Tuning an antibody Fv against a DUF1654 protein from Halomonas

The starting design was an antibody Fv modelled across two helical stretches of its target, a DUF1654 domain-containing protein from Halomonas. The structures described here were computed, and every verdict on binding came from a prediction about the interface rather than from a measurement. Residues are numbered sequentially along each chain, without an antibody numbering scheme.

Target sequence, possibly one domain of the protein: MDQHTPTSYEQLGRRVQQQLAAATRRQQYQLTLAPWPDDDPADWERLLEEFETHGNVDITRLETGEVLIRWNPAEAVCR

Starting design: VH: EVQLLESGGGLVQPGGSLRLSCAASGFTFSKYGMSWVRQAPGKGLEWVSAILSRGDSIYYADSVKGRFTISRDNSKNTLYLQMNSLRAEDTAVYYCAKFSFLMGSDEFWGQGTLVTVSS VL: DIVMTQSPDSLAVSLGERATINCKSSQSLSDDNGEADWLAWYQQKPGQPPKLLIYWASIRASGVPDRFSGSGSGTDFTLTISSLQAEDVAVYYCQQSFDSPWTFGQGTKVEIK

The predicted pose of the binder on its target:
Amino acid sequence: MDQHTPTSYEQLGRRVQQQLAAATRRQQYQLTLAPWPDDDPADWERLLEEFETHGNVDITRLETGEVLIRWNPAEAVCR
Amino acid sequence: EVQLLESGGGLVQPGGSLRLSCAASGFTFSKYGMSWVRQAPGKGLEWVSAILSRGDSIYYADSVKGRFTISRDNSKNTLYLQMNSLRAEDTAVYYCAKFSFLMGSDEFWGQGTLVTVSS
Amino acid sequence: DIVMTQSPDSLAVSLGERATINCKSSQSLSDDNGEADWLAWYQQKPGQPPKLLIYWASIRASGVPDRFSGSGSGTDFTLTISSLQAEDVAVYYCQQSFDSPWTFGQGTKVEIK
Repeated sequence: MDQHTPTSYEQLGRRVQQQLAAATRRQQYQLTLAPWPDDDPADWERLLEEFETHGNVDITRLETGEVLIRWNPAEAVCR
Repeated sequence: EVQLLESGGGLVQPGGSLRLSCAASGFTFSKYGMSWVRQAPGKGLEWVSAILSRGDSIYYADSVKGRFTISRDNSKNTLYLQMNSLRAEDTAVYYCAKFSFLMGSDEFWGQGTLVTVSS
Repeated sequence: DIVMTQSPDSLAVSLGERATINCKSSQSLSDDNGEADWLAWYQQKPGQPPKLLIYWASIRASGVPDRFSGSGSGTDFTLTISSLQAEDVAVYYCQQSFDSPWTFGQGTKVEIK
């Protein structure tokens, strides 16, 4: 199986997606997240910007540098 | 509203080339991954290729690797598929789709463009 | 490549009855922690492009009626239509997004009996 090495953005994205999917399976539709110390800040901002384009996603930036992400899976984006 | 419009399909001889385009609107194109999925007449769906939002990660199905090239121009909100060395088995409707990181799936699909590879 | 196998290939169901479509993967689609499954379901009505129904194995996409539900984990997944409507006549596909290439099942055609 030929696969390229995942970029730092892809690794970050998969990690966050796993956290959101796990929360949704538990019927939790919000999480507070922060980048890990080794995450590239540019990758983190890229990911948040992509999520913000979804109409059912609300991101609140906290004073701690964390973000609160709220979503409604029944309202997936068509905007 | 999200809109994806494929173009560039047509009739081509085996060994020939075509370039497909997908014009996107209604969302911030530069923030999303995109994919191509094809469907041979009367057959099922086959994933072909994907490209992340900045063009920095690119994936191909084994059946097209080395022959097809996916690319994007974020300044023009356009996705491309360059298809070279075409074969009869490449005959299909080609859909472009908006990949969502939030969903891990192809959230929205275009109407498709038909590529026919025949002598 | 991860092979996705659907069953049955076709299914005829009376209006208002339950339709059940199975999808089996050649390897687990669960993440390392077993908390997420990278499986989606799509509906393709005649003459139309596919439409996303379910993602993460069990979560309905926006605008999808609640008669559609997804279940399962690991290698065995199910799409259920609890009360079939006339507009549900379509071909249904599962797709894994666990590992590239992101392969589809062969499809299951659902018809009115």

The heavy chain covered the target's Glu10 and the stretch from Arg46 to His54. In CDR-H2, heavy-chain Asp56 formed a salt bridge with Arg46, while Ser57 and Tyr59 hydrogen-bonded to Glu10. Heavy-chain Phe101 and Leu102 of CDR-H3 lay against the target's Tyr9, Leu47, Phe51 and His54. The light chain followed the helix from Arg14 to Arg26, pairing its Asp37 and Glu35 with the target's Arg25 and Arg26. Each variant was built on the best design so far, called the reference, and compared with it.

The first mutation, light-chain I59T, was predicted to boost binding. Ile59 in CDR-L2 had rested against the target's Thr24 and Pro73, and threonine kept both contacts. Threonine is branched like isoleucine but smaller and more polar, so it may have fitted this spot more comfortably, although the contacts alone did not explain the gain. This variant became the reference.

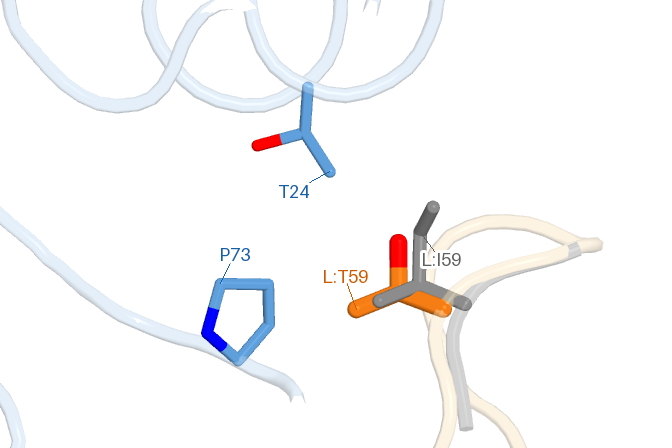
Light-chain I59T beside the target's Thr24 and Pro73, with the old side chain in gray, the new one in orange and target residues in blue. In every panel, a dashed line is a polar contact in that particular model; a bond that most other predictions lack is treated as absent in the text.

Heavy-chain F101V + light-chain E35Y was predicted to diminish binding sharply. Phe101 had touched the target's Tyr9, Glu10, Gly13, Leu47 and Glu50, with backbone hydrogen bonds to Gln17 and Glu50. Glu35 had supplied the salt bridge to Arg26. The variant could not be placed reliably on the target. Valine covers much less surface than phenylalanine and tyrosine lacks a charge, but the two effects could not be separated.

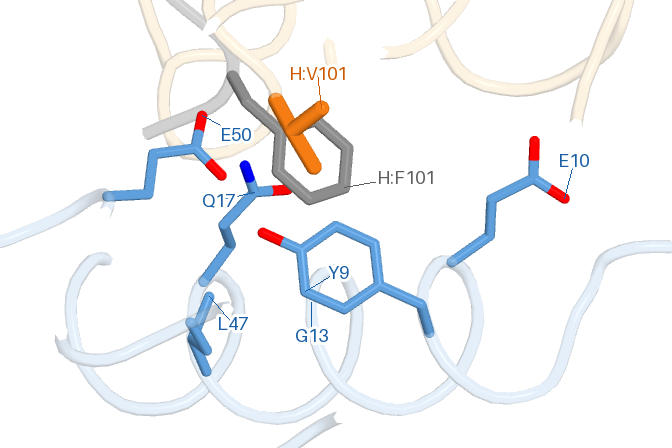
Heavy-chain F101V with the target's Tyr9, Glu10, Gly13, Gln17, Leu47 and Glu50.

A large drop in predicted binding also followed heavy-chain Y32W + D56V. Tyr32 in CDR-H1 had both packed against and hydrogen-bonded to the target's Thr53 and His54, and Asp56 had paired with Arg46. Tryptophan is bulkier and has no hydroxyl, while valine cannot form a salt bridge. With no trustworthy model of the complex, either mutation or both could have been responsible.

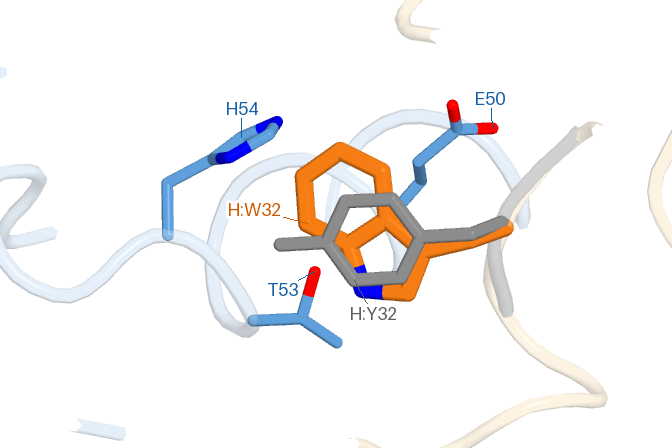
Heavy-chain Y32W, laid onto the earlier design's pose, near the target's Glu50, Thr53 and His54.

Heavy-chain L52N + light-chain F98Y was predicted to diminish binding greatly. Leu52 in CDR-H2 had leaned on the target's Glu10, and Phe98 in CDR-L3 had hydrogen-bonded to Arg14 through its backbone. Asparagine replaces a nonpolar surface with an amide, whereas tyrosine adds only a hydroxyl. The variant's placement was too uncertain to show what either did.

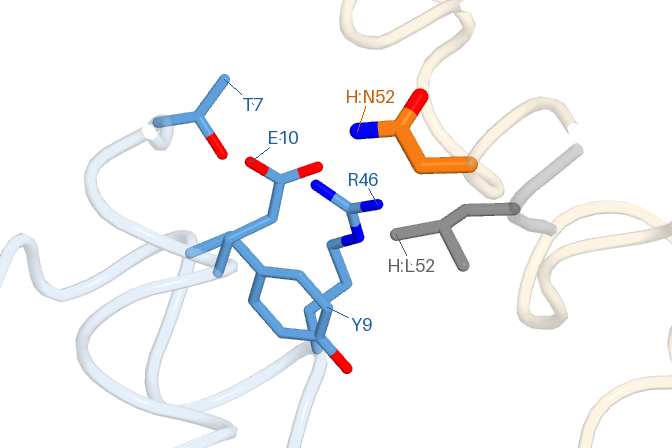
Heavy-chain L52N among the target's Thr7, Tyr9, Glu10 and Arg46.

The framework mutation light-chain Y55K was predicted to diminish binding. Tyr55 had only grazed the target's Asn56 and Pro73, and lysine just brushed Ala76. The larger changes lay elsewhere. Heavy-chain Ser100 and Leu102 lost the target's His54, with Leu102 engaging Gln17, Leu47 and Glu50 instead, and light-chain Thr59 lost Pro73. The aromatic ring may therefore have helped to position the neighboring loops.

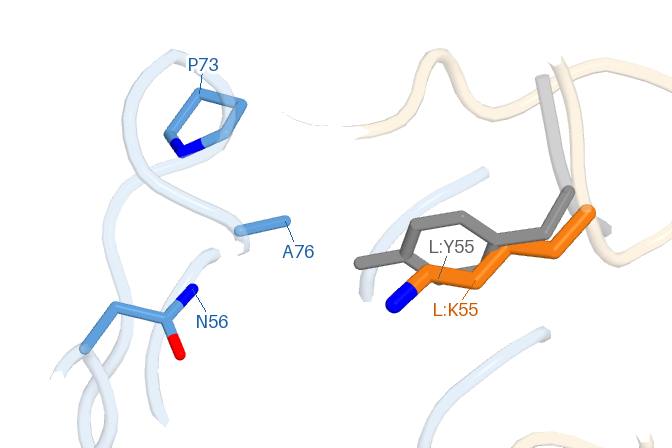
Light-chain Y55K near the target's Asn56, Pro73 and Ala76.

Heavy-chain Y59R + light-chain E35W left predicted binding about the same. Arginine turned the tyrosine's hydrogen bond with the target's Glu10 into a salt bridge, and heavy-chain Lys65 gained a hydrogen bond to His4. Tryptophan kept Glu35's packing on the target's Ala22 but gave up the salt bridge to Arg26 and a backbone hydrogen bond to Arg25. Gains and losses may have cancelled, or neither may have mattered much. The reference stayed in place.

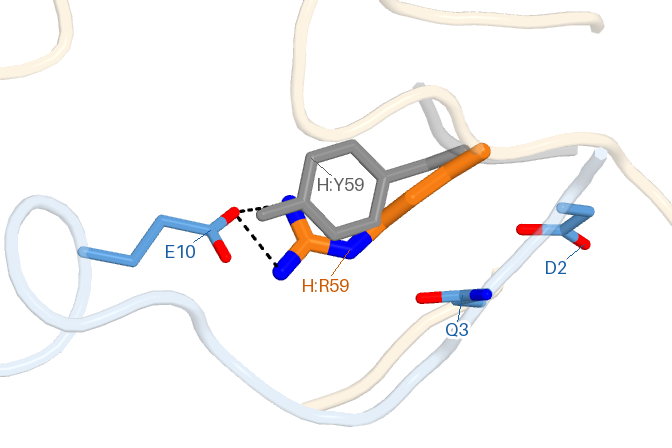
Heavy-chain Y59R with the target's Asp2, Gln3 and Glu10.

With light-chain D37T + S97G, the prediction was for diminished binding. Asp37 in CDR-L1 had formed a salt bridge with the target's Arg25, while Ser97 in CDR-L3 had hardly reached Arg14. Threonine removes the charge and glycine can loosen a loop. Both were plausible costs, and no dependable binding geometry emerged to distinguish them.

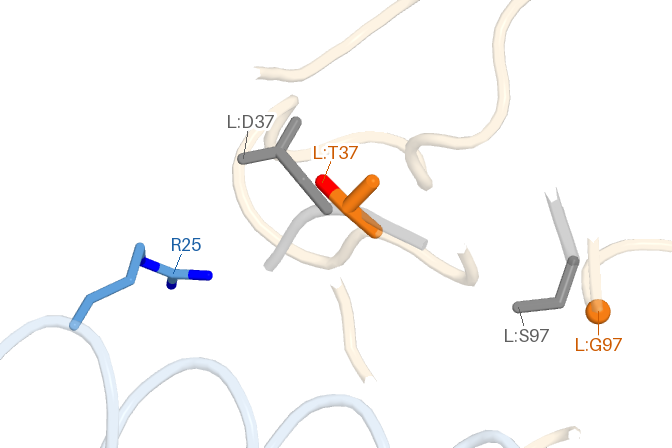
Light-chain D37T + S97G, shown with the target's Arg25.

On its own, heavy-chain D56G was predicted to diminish binding severely. It removed the carboxylate that had paired with the target's Arg46, and the Fv no longer settled into a convincing position. Heavy-chain Arg54 also lay close to Arg46, so the aspartate may have eased the repulsion between those positive charges. Glycine could have added flexibility too, but lost charge was the feature shared with the earlier variant containing D56V.

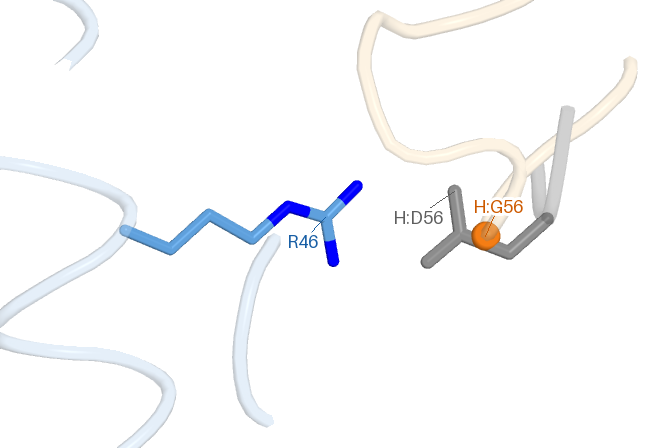
Heavy-chain D56G opposite the target's Arg46.

Light-chain T59H was predicted to diminish binding. Threonine had fitted against the target's Thr24 and Pro73, whereas the histidine variant gave no reliable arrangement of the complex. Since isoleucine had also fared worse than threonine, a reasonable inference was that this site preferred a compact side chain.

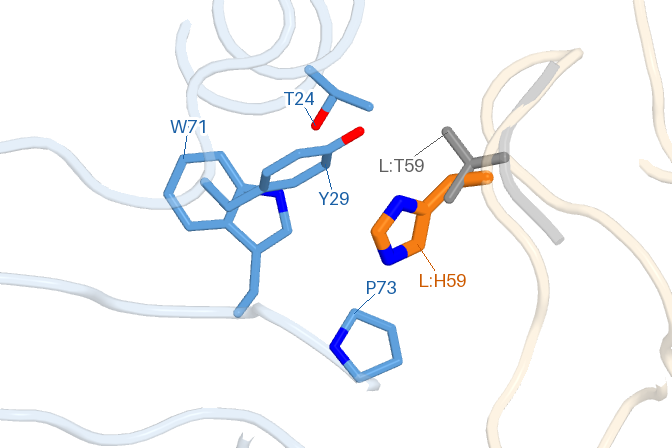
Light-chain T59H near the target's Thr24, Tyr29, Trp71 and Pro73.

Heavy-chain Y59K made no appreciable difference to predicted binding and was not kept. Like arginine before it, lysine replaced the tyrosine's hydrogen bond to the target's Glu10 with a salt bridge. Elsewhere, light-chain Thr59 lost touch with Pro73. Charged groups pay a price for shedding water, which may be why the ion pair offered no advantage over a neutral hydrogen bond.

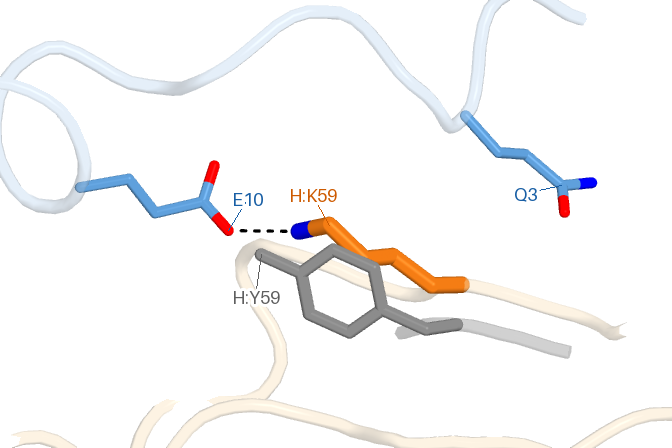
Heavy-chain Y59K with the target's Gln3 and Glu10.

Heavy-chain L102I + light-chain W38Y was predicted to boost binding. Leu102 had contacted the target's Phe51 and His54. Isoleucine kept Phe51, added Leu47 and Glu50, and made a backbone hydrogen bond to Gln17, while heavy-chain Phe101 lost its own bond to that residue and Met103 took over His54. In CDR-L1, the smaller Tyr38 retained only the target's Gln17, where tryptophan had also covered Arg14 and Gln18. Heavy-chain Tyr32 gained packing on Glu50 but lost its hydrogen bond to Thr53, and the backbone bond to Arg25 passed from light-chain Glu35 to Gly34. CDR-H3 may have seated better on the hydrophobic patch, though neither mutation was tested alone. Both entered the reference.

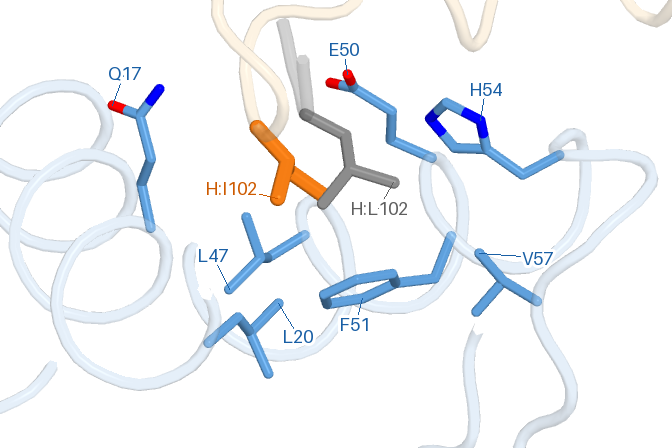
Heavy-chain L102I among the target's Gln17, Leu20, Leu47, Glu50, Phe51, His54 and Val57.

Heavy-chain Y59I was predicted to diminish binding. Isoleucine preserved the tyrosine's packing on the target's His4 but could not hydrogen-bond to Glu10. New packing of heavy-chain Leu52 on Glu10 and light-chain Tyr38 on Arg14 apparently did not compensate. Tyrosine, arginine and lysine can all donate a hydrogen bond to a carboxylate, which suggested that this was what the position needed.

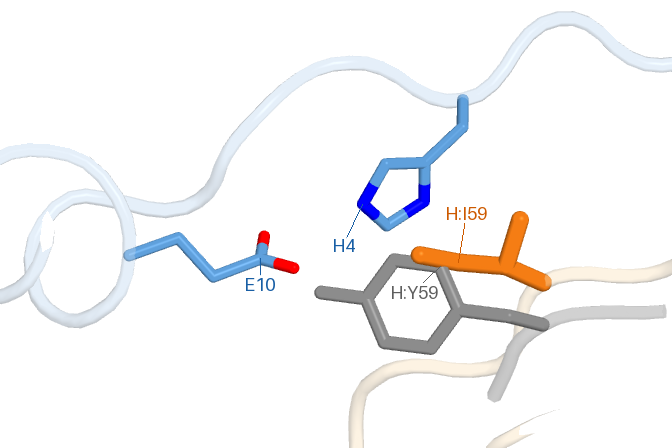
Heavy-chain Y59I beside the target's His4 and Glu10.

For light-chain S30T + T59V, the prediction was a boost in binding. Ser30 in CDR-L1 had made no lasting contact, and threonine only skimmed the target's Arg25. Thr59 had by then been touching just Thr24, whereas valine also reached Trp71 and Pro73. Light-chain Tyr55 gained packing on the target's Asn56, and light-chain Ser73 a hydrogen bond to Arg25. Valine offers threonine's compact shape with a nonpolar surface, which could suit those neighbors, but the gain belonged to the pair. Both mutations were carried forward.

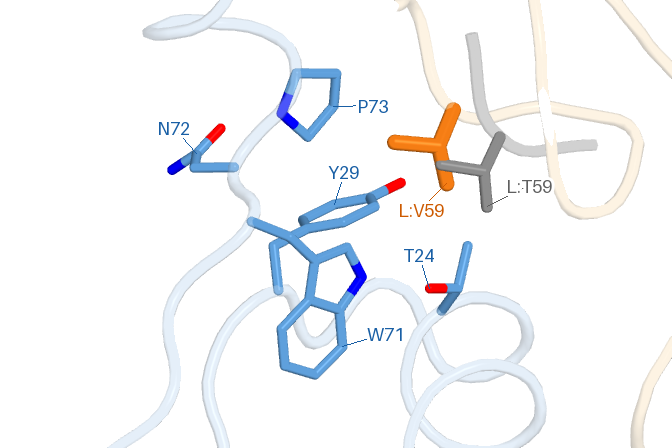
Light-chain T59V with the target's Thr24, Tyr29, Trp71, Asn72 and Pro73.

Light-chain F98Y alone left predicted binding essentially unchanged and was not adopted. Both residues hydrogen-bonded to the target's Arg14 through the backbone, which does not require a particular ring. This pointed toward heavy-chain L52N as the likelier cause of the earlier large loss, although the reference had changed in between.

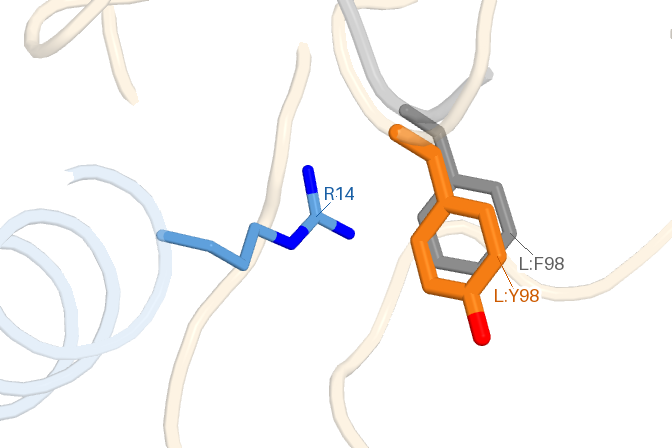
Light-chain F98Y next to the target's Arg14.

Heavy-chain G104P was predicted to boost binding. Gly104 in CDR-H3 had scarcely touched the target's Gln17, and the proline ring packed against it. Proline also restricts the backbone, so it may have held the loop in a favorable shape. Heavy-chain Lys31 moved from packing on Glu49 to a salt bridge with it and gained contact with Glu50. Heavy-chain Leu52 gained packing on Glu10, while Tyr32 lost Glu50 and Thr53. The variant became the reference.

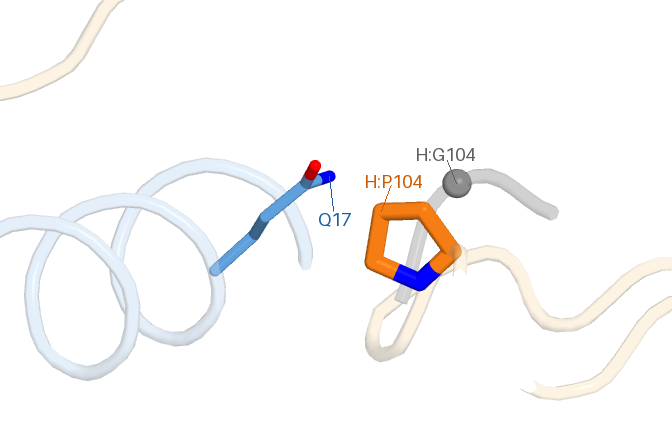
Heavy-chain G104P against the target's Gln17.

Predicted binding held level with heavy-chain K31N + light-chain V59T. Asparagine gave up Lys31's salt bridge to the target's Glu49, but hydrogen-bonded to that residue's backbone and packed along Glu49, Glu50 and Thr53. Threonine touched Thr24 and Pro73, where valine in this reference had touched only Thr24. Unless opposing effects cancelled, neither the lysine's charge nor the choice of valine over threonine was decisive. The reference was retained.

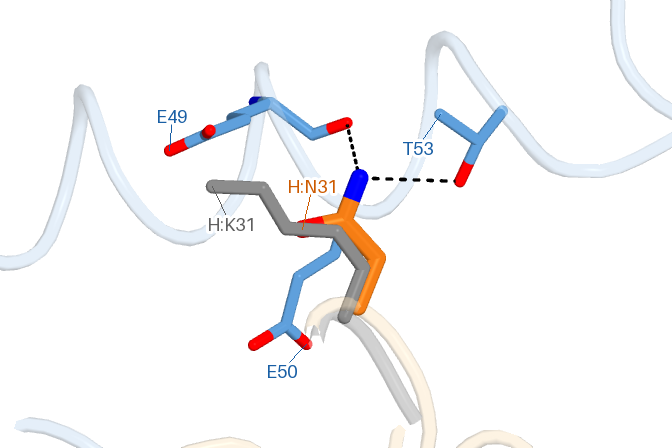
Heavy-chain K31N with the target's Glu49, Glu50 and Thr53.

Heavy-chain K31F + light-chain F98Y was predicted neither to boost nor to diminish binding, and was set aside. Phenylalanine lay across the target's Glu49, Glu50 and Thr53 without a salt bridge, and Tyr98 kept the backbone bond to Arg14. Heavy-chain Ser100 and Met103 gained packing on His54 and Phe51, respectively. Heavy-chain position 31 thus seemed to accept quite different side chains, provided they covered this stretch of helix.

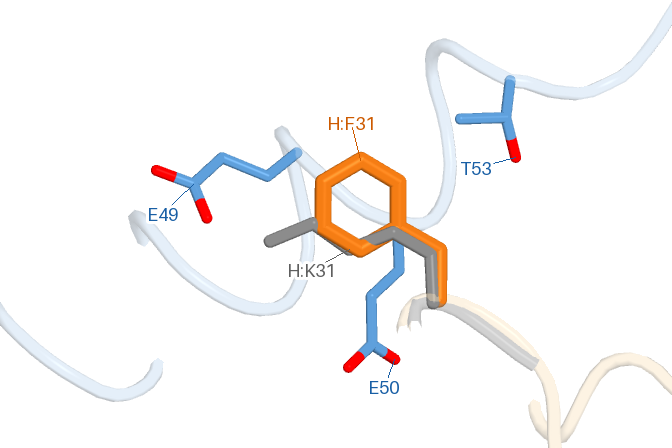
Heavy-chain K31F over the target's Glu49, Glu50 and Thr53.

Heavy-chain R54Y + light-chain F98Y produced no clear shift in predicted binding. Tyrosine preserved Arg54's packing on the target's Arg46 while removing the close approach of like charges, and Tyr98 again held the backbone bond to Arg14. Relieving that repulsion brought no evident benefit, perhaps because heavy-chain Asp56 already offset it. The reference stood.

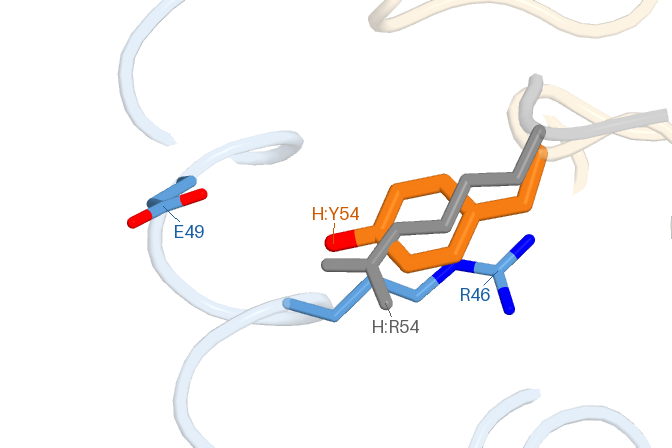
Heavy-chain R54Y near the target's Arg46 and Glu49.

The best design overall was the reference established by G104P. It differed from the start by heavy-chain L102I + G104P and light-chain S30T + W38Y + I59V. It was predicted to bind far better than the starting design, although its modelled interface carried only moderate confidence.

Final design: VH: EVQLLESGGGLVQPGGSLRLSCAASGFTFSKYGMSWVRQAPGKGLEWVSAILSRGDSIYYADSVKGRFTISRDNSKNTLYLQMNSLRAEDTAVYYCAKFSFIMPSDEFWGQGTLVTVSS VL: DIVMTQSPDSLAVSLGERATINCKSSQSLTDDNGEADYLAWYQQKPGQPPKLLIYWASVRASGVPDRFSGSGSGTDFTLTISSLQAEDVAVYYCQQSFDSPWTFGQGTKVEIK

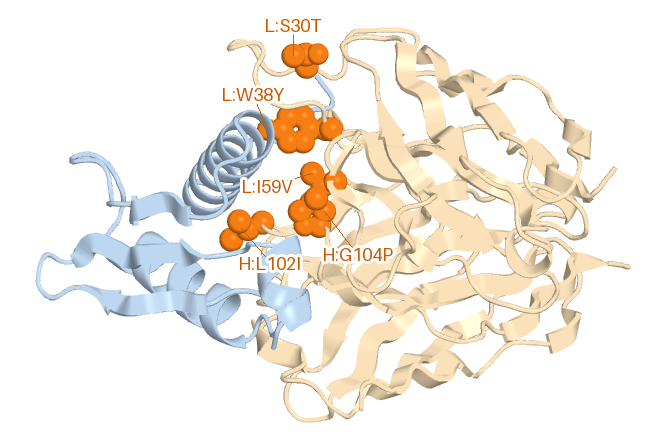
The whole final complex, with the target in pale blue, the binder in pale orange and the side chains that differ from the start as orange spheres.

Taken together, the predictions favored a binder with a hydrophobic CDR-H3 at the center and polar partners around it. Heavy-chain Phe101 and Ile102 covered the target's Gly13, Val16, Leu47 and Phe51, with Pro104 against Gln17. The target's Arg46 called for an acidic partner at heavy-chain position 56, and Glu10 for a hydrogen-bond donor at heavy-chain position 59, whether tyrosine, lysine or arginine. Near the target's Thr24, light-chain position 59 did best with a small branched residue, valine or threonine. Heavy-chain positions 31 and 54 and light-chain position 98 tolerated the replacements tried.

The predictions argued against removing the charge of heavy-chain Asp56, putting a nonpolar residue such as isoleucine at heavy-chain position 59, placing histidine at light-chain position 59, or replacing light-chain Tyr55 with lysine. More tentatively, because they were changed only in pairs, they favored keeping heavy-chain Tyr32, Leu52 and Phe101, together with light-chain Ser97 and the light-chain Asp37 that faced the target's Arg25.